The surface that the binder covers is a largely hydrophobic patch, formed where a loop and a short strand lie beside helices, with charged side chains around its rim. It belongs to a putative pre-16S rRNA nuclease from Candidatus Woesebacteria, and the binder is a helical miniprotein of 86 residues.

Target sequence: MTILCIDYGERKLGIAISRGFLAEPIAVLQNVSSSSVVEKLRGIVDREEVSEILVGLAEGTVADAQQRFGEDLQHAVNVPVKFVDETLSTKDAQAKAIEAGIPQKKRHEMEDAYAAAIILQNYLESQAGV

Starting binder sequence: QKSKKELIKELQKIAFKFLIQFSFDPEYEKEREKFKKLFKEFVEAFKKDDDEAMKKALKEMESILEKLKDVLGEEFLEAFKKIINQ

The predicted pose of the binder on its target:
């Protein structure tokens, strides 16, 4: 099962993937236009054989844009698009401790992709393990 | 004693931190991919209740961390050792 996770922002999107129990950051996309981004993501979904997409959901007015993005994406792909709460992953002390291990230059350039990976990993770890 | 479920959760957190540290890093791609494969093998061995395969996977993961301790720091290796020696 392949899960794609998206940290949507108005300027950039962070993208992470998992094929098992461990998330990996894979890309940052520039958010030039909504239709351009959705088409690029559709290409990734097909190429990587993605089974499910997660979209991070923040609090406040940012959540409205993320929700609208997730709905647009759902219309463009044939796999489930789900929302996950970002406050459990991107703002807690554990996420900050993980990010502190990343070289400063790489952290700056790929920040959104690392955020997506942290969101996805928190989701994977929240699943009841057997 | 920790439950086996808690052991996997702690190792999953360490494995994720390891992969993040070496993401987008061509110099350590082999170590990153090997560590990821070994964690998968450990989880599969756990599901099969194969103690020897579990120990082998853990020992190989430790070996990678030992080789990379100058880059990762001693704290990372010590945390791993603490988890697997319970």

All structures and binding effects here are computed rather than measured, so they may be mistaken.

The binder's first helix sets Phe16 and Ile20 into the middle of the patch, among target Pro25, Ile98, Tyr114, Ala117 and Ile118. In the following loop, binder Phe24 lies against target Pro25, Met110 and Tyr114, while binder Asp25 pairs with target Lys106. Binder Ala15, Leu19, Phe39 and Val43 cover the target's loop at Phe21 and Leu22. Each variant is made from the best design so far, called the template, and compared with it.

The first variant combines Q12W, L19K and D25K, and it ranks far worse than the starting design. Binder Trp12 keeps the glutamine's hydrogen bond to the backbone of target Phe21, while Lys19 trades hydrophobic contact with target Leu22 for a salt bridge to target Glu24. Reversing the charge at binder position 25 removes the salt bridge to target Lys106. Either loss could outweigh the gains, but replacements made together cannot be judged separately.

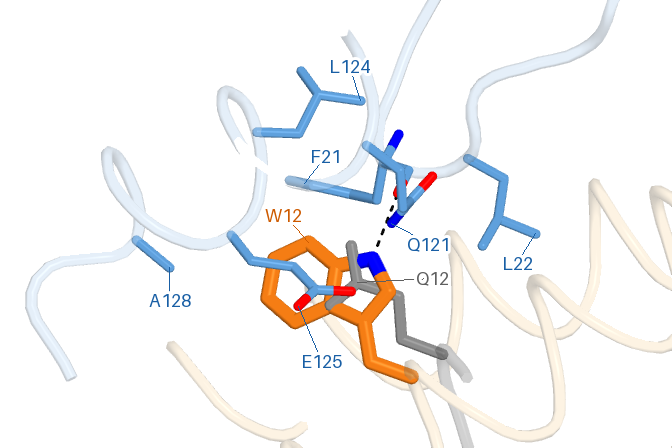
Q12W beside target Phe21, Glu125 and Ala128, with the old side chain in gray, the new one in orange and target residues in blue. The close-ups each come from a single predicted structure, whose polar contacts are dashed; the discussion ignores those that don't recur across predictions.

Together, K5S, Q12M, F24Y and D25E are predicted to impair binding. Binder Glu25 preserves the bridge to target Lys106, but Met12 cannot donate the hydrogen bond to target Phe21. Binder Tyr24 bonds to the backbone of target Ile26 while losing contact with target Pro25, Ala113 and Tyr114, which suggests that the added hydroxyl unseats the ring. Binder Ser5 only grazes the target.

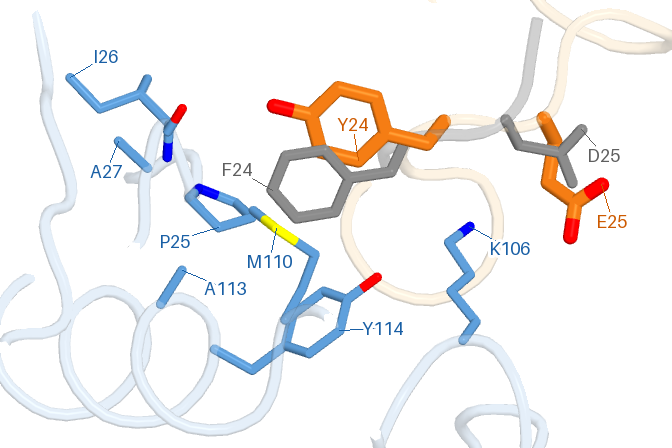
F24Y and D25E, shown with target Pro25, Ile26, Lys106, Met110 and Tyr114.

The set Q12L, K13R and I20W is predicted to be severely damaging. Binder Leu12 gives up the hydrogen bond to target Phe21, and Arg13 does not keep the lysine's salt bridge to target Glu125. Binder Trp20 reaches target Ala117 and Ile118 but leaves target Ile98 and Ile102, while binder Phe16 loses target Ala23 and Ala117. The bulky indole may be crowding its neighbour on the helix.

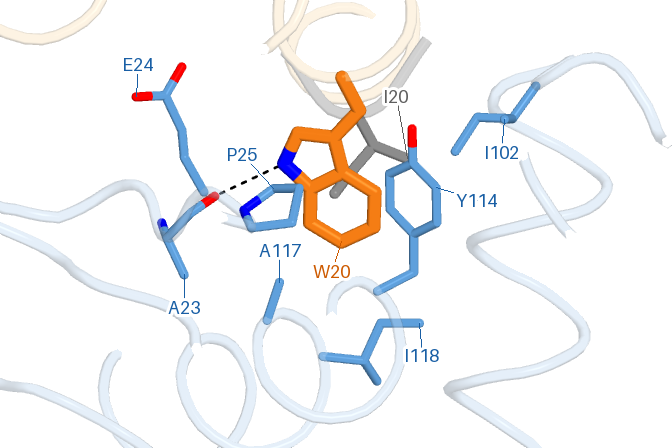
I20W among target Ala23, Pro25, Tyr114, Ala117 and Ile118.

With K17Q, Q21I, F22L and F24G, the variant is inferior by the score. Glycine removes the ring that spanned target Pro25, Met110 and Tyr114, and it forms no lasting contact in return. Binder Gln17 lets go of target Ile98, and Leu22 only brushes the target. A new hydrogen bond from the backbone of binder Ile21 to target Lys106 seems too little compensation.

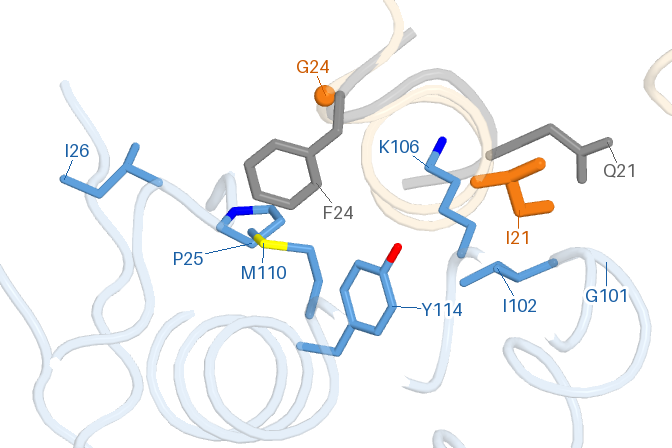
F24G and Q21I near target Pro25, Gly101, Lys106 and Tyr114.

Combining F24G with D25E, K36E and F39M is expected to hurt badly. The ring's contacts vanish again, and the binder shifts on the target. Binder Lys36 had formed a salt bridge with target Glu24, whereas Glu36 bonds to the backbone of the target's loop, and binder Met39 moves from target Leu22 to Phe21. Disturbing both the binder's loop and its second helix plausibly explains the shift.

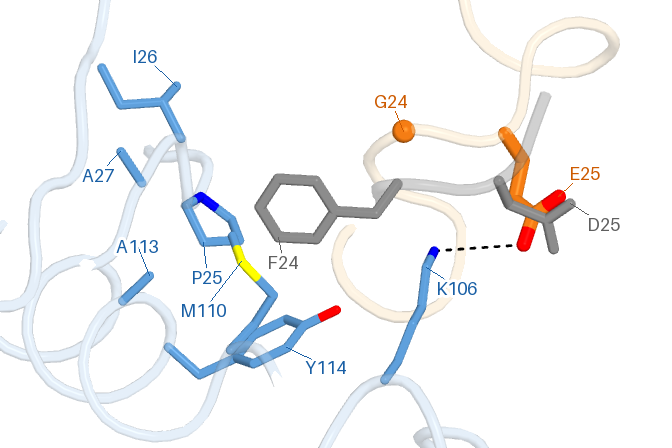
F24G and D25E with target Pro25, Lys106, Met110 and Tyr114.

A variant carrying Q12K, F16N, S23N and F24M ranks far worse. It cannot be placed reliably on the target, so there are no new contacts to interpret. In the template, binder Phe16 sits against target Ala23, Ile98, Ala117 and Ile118, and a small polar asparagine is probably a poor match for those nonpolar surroundings.

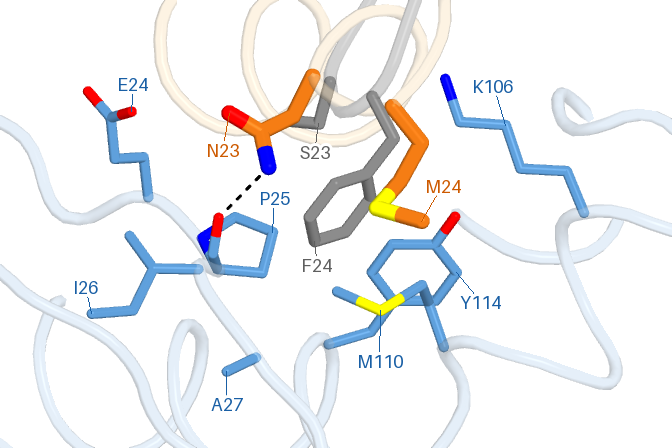
F24M and S23N beside target Glu24, Pro25, Lys106 and Tyr114.

The replacements Q21I, S23G and F24G are predicted to be tolerated, ranking about level with the template, which stays in place. This time binder Gly24 makes a backbone-to-backbone hydrogen bond with target Pro25, and binder Ile21 rests against target Ile102. Adjacent glycines may give the loop enough freedom to approach the target's strand. Losing the aromatic ring can therefore be offset in a suitable context.

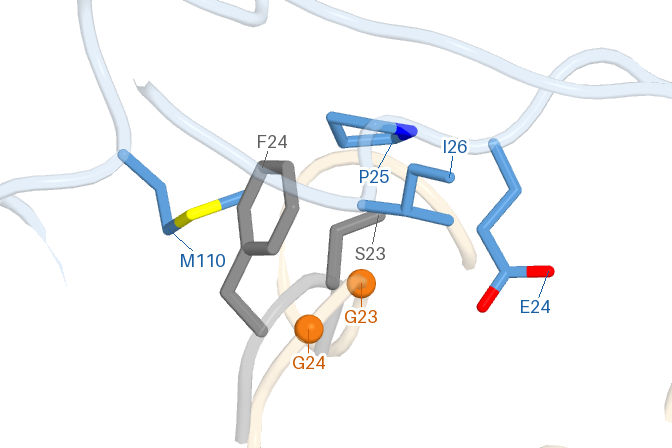
F24G and S23G near target Glu24, Pro25, Ile26 and Met110, with the old binder laid onto the new pose.

Introducing Q12R, K17L and S23A leaves the ranking essentially unchanged, and the variant is not adopted. Binder Arg12 retains the hydrogen bond to target Phe21, Leu17 stays against target Ile98, and Ala23 still touches target Pro25. The bridge from binder Lys13 to target Glu125 and the backbone bond from binder position 23 to target Lys106 both disappear, so neither appears indispensable.

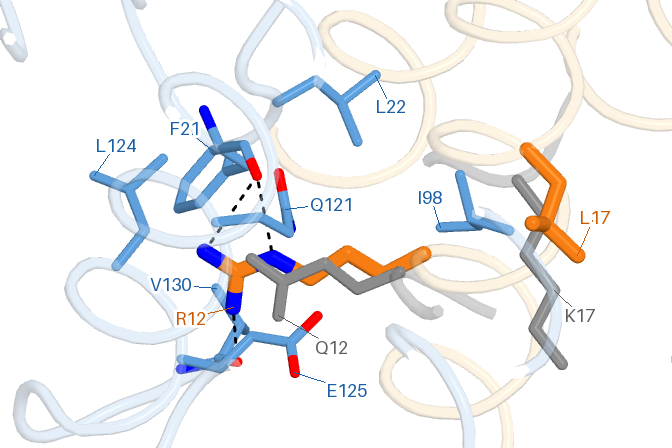
Q12R and K17L with target Phe21, Ile98, Leu124 and Glu125.

When S23A, F24G and K40D come together, the result ranks worse. Binder Asp40 gains a hydrogen bond to the backbone of target Phe21, but binder Asp25 loses its bridge to target Lys106. With alanine as its neighbour, binder Gly24 hardly meets the target and lacks the backbone bond seen with paired glycines, which may leave the missing ring uncompensated.

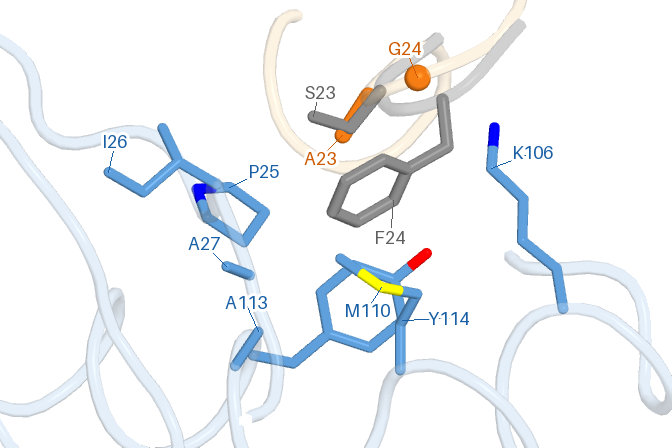
F24G and S23A alongside target Pro25, Ile26, Lys106 and Tyr114.

K17M, L19F, I20F and F24D are jointly predicted to impair binding severely. No dependable pose emerges, so any explanation rests on the template. There, binder Leu19 and Ile20 already lie against the target and may have little room for rings, while aspartate at binder position 24 would bring a charge to a mostly hydrophobic site.

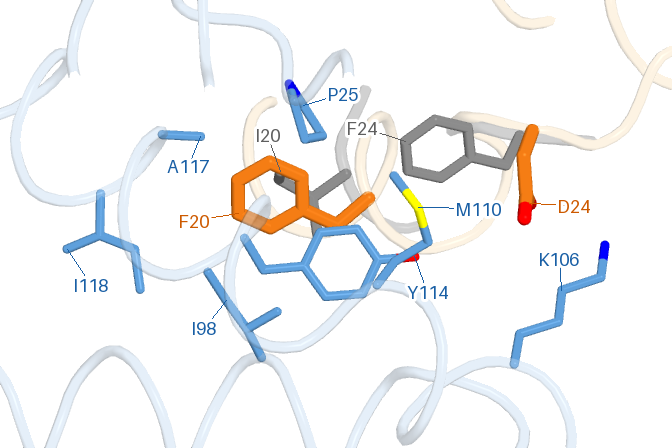
I20F and F24D with target Pro25, Ile98, Met110 and Tyr114.

The variant with K13F, F39R and V43A is far inferior by the score, and its position on the target is also uncertain. In the template, binder Phe39 and Val43 cover target Leu22 and Phe21, respectively. A charged arginine and a short alanine would probably cover them poorly, and phenylalanine at binder position 13 cannot form a salt bridge with target Glu125.

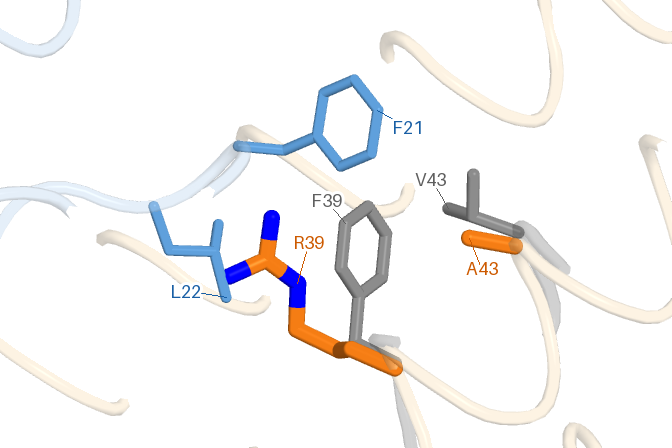
F39R and V43A facing target Phe21 and Leu22, with the variant laid onto the template's pose.

Making K5S, F24Y and R32G is expected to hurt greatly. Binder Tyr24 holds on to only target Pro25 and Tyr114, and binder Ser23 loses its contacts with target Pro25 and Lys106. Binder positions 5 and 32 had little or no contact to lose. Both tyrosine variants thus show reduced packing in the loop, although both also carry K5S, and here glycine may weaken the second helix as well.

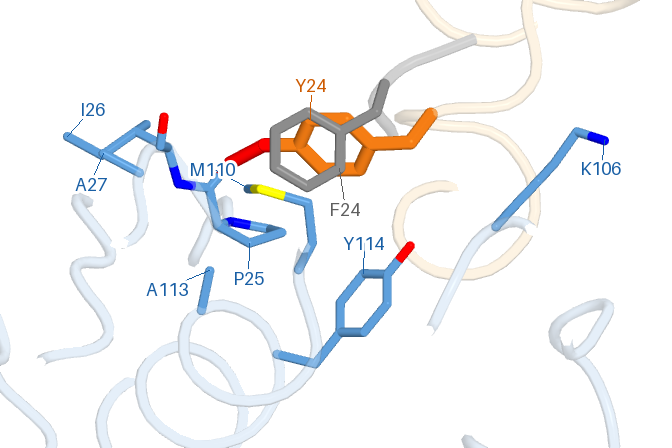
F24Y among target Pro25, Ile26, Met110, Ala113 and Tyr114.

The combination I20M, Q21I and S23A is predicted to improve binding, and it becomes the template. Binder Met20 keeps target Pro25, Ile98 and Tyr114, gives up target Ile102, and extends to target Ala117 and Ile118. Unlike tryptophan, it does so with the contacts of binder Phe16 intact, perhaps because a slender, flexible chain adapts to the space. Binder Ile21 settles against target Gly101, and binder Ala23 adds contact with target Tyr114. Each adds nonpolar packing, so the credit belongs to the set.

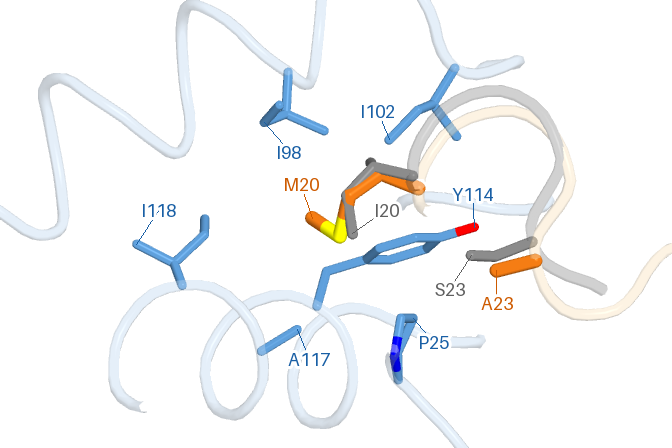
I20M and S23A with target Pro25, Ile98, Tyr114, Ala117 and Ile118.

On this template, K9I, K17M, I21D and V43M rank far worse. Binder Asp21 only skims the target around Gly101, where isoleucine had packed, and binder Met20 loses target Ile98 and Ala117. Binder Met17 picks up target Ala100, Met43 stays on target Phe21, and Ile9 makes no stable contact. A carboxylate beside this nonpolar stretch may loosen the central packing.

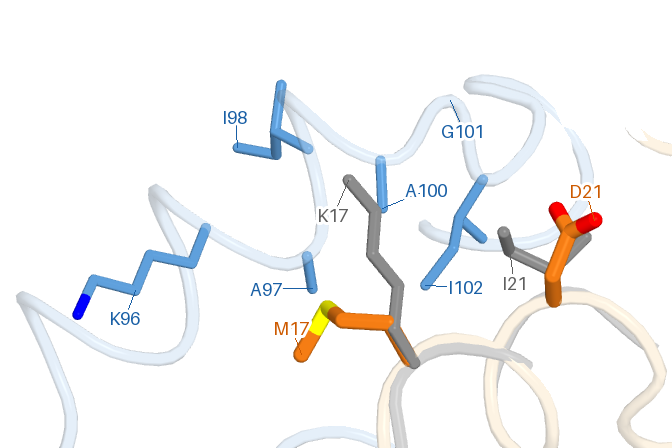
I21D and K17M near target Ile98, Ala100, Gly101 and Ile102.

A variant with Q12R, K17Q, F35M and I83V is superior by the score, and all four replacements are carried forward. Binder Arg12 hydrogen-bonds to the backbone of target Val130 as well as Phe21. Elsewhere, binder Arg32 gains a salt bridge to target Glu24 and binder Phe39 reaches target Phe21, while the bridge from binder Lys13 is lost. Binder Gln17 makes only glancing contact, and Met35 and Val83 make no lasting contact, so any effect of those two is presumably indirect. Because Q12R also appeared in a neutral variant, it cannot be assumed to explain the gain alone.

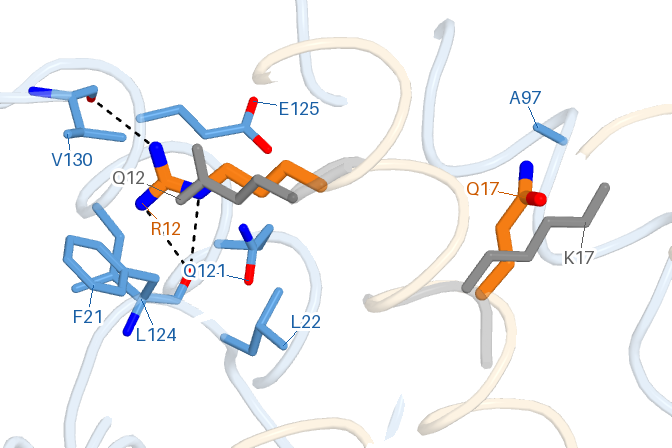
Q12R and K17Q with target Phe21, Ala97, Glu125 and Val130.

Adding F16P, D25F, K36L and F39A is predicted to be highly damaging. The complex cannot be modelled with confidence, but the template shows what is at stake. Proline removes the central ring and probably distorts the first helix, and alanine offers less cover for target Phe21 and Leu22. The other replacements remove charged partners of target Lys106 and Glu24.

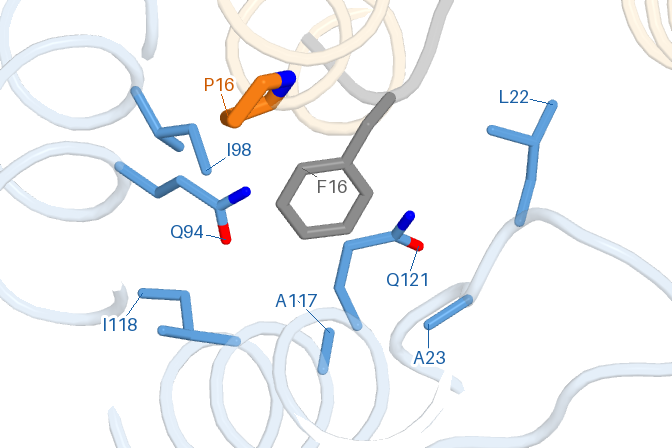
F16P near target Ala23, Ile98, Ala117 and Ile118, with the variant laid onto the template's pose.

With A15Q, D25S and F39L, the design ranks worse than the template. Binder Gln15 still touches target Leu22, as does Leu39, but the leucine no longer reaches target Phe21. Binder Ser25 offers target Lys106 a hydrogen bond in place of a salt bridge. Reduced coverage and the lost charge pair are both plausible causes.

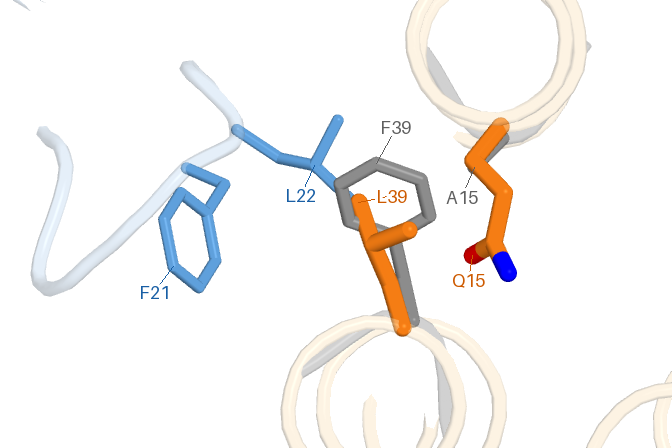
F39L and A15Q beside target Phe21 and Leu22.

The best design overall carries Q12R, K17Q, I20M, Q21I, S23A, F35M and I83V. It ranks better than the start, and its interface is predicted with confidence.

Final binder sequence: QKSKKELIKELRKIAFQFLMIFAFDPEYEKEREKMKKLFKEFVEAFKKDDDEAMKKALKEMESILEKLKDVLGEEFLEAFKKVINQ

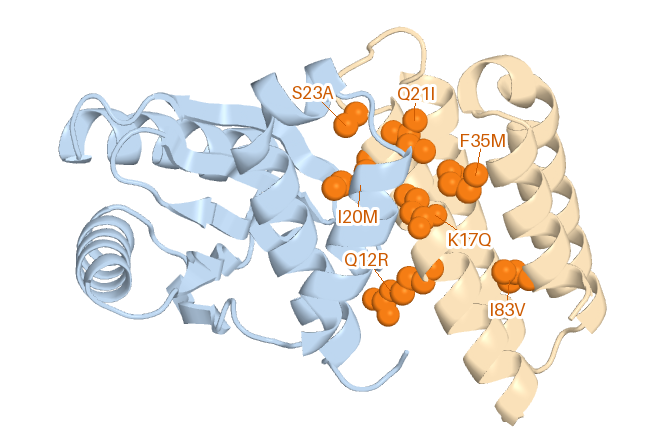
The whole final complex, with the target in pale blue, the binder in pale orange and side chains that differ from the start as orange spheres.

For this target, the predictions favor a closely fitted hydrophobic centre: binder Phe16 and a flexible Met20 over target Ile98, Ala117 and Ile118, supported by a nonpolar Ile21 and a small Ala23 on the binder. Phenylalanine is the preferred residue at binder position 24, where glycine breaks even only alongside Gly23 and Ile21. Target Phe21 and Leu22 are best covered by nonpolar side chains at binder positions 15, 19, 39 and 43.

Around the rim, the predictions favor a hydrogen-bond donor such as arginine at binder position 12, an acid at binder position 25 facing target Lys106, and basic residues at binder positions 32 and 36 facing target Glu24. The features to avoid, each seen only in combination with other replacements, are aromatic bulk at binder position 20, asparagine or proline at 16, tyrosine at 24, charges on the hydrophobic contacts, and reversed charges at 25 or 36.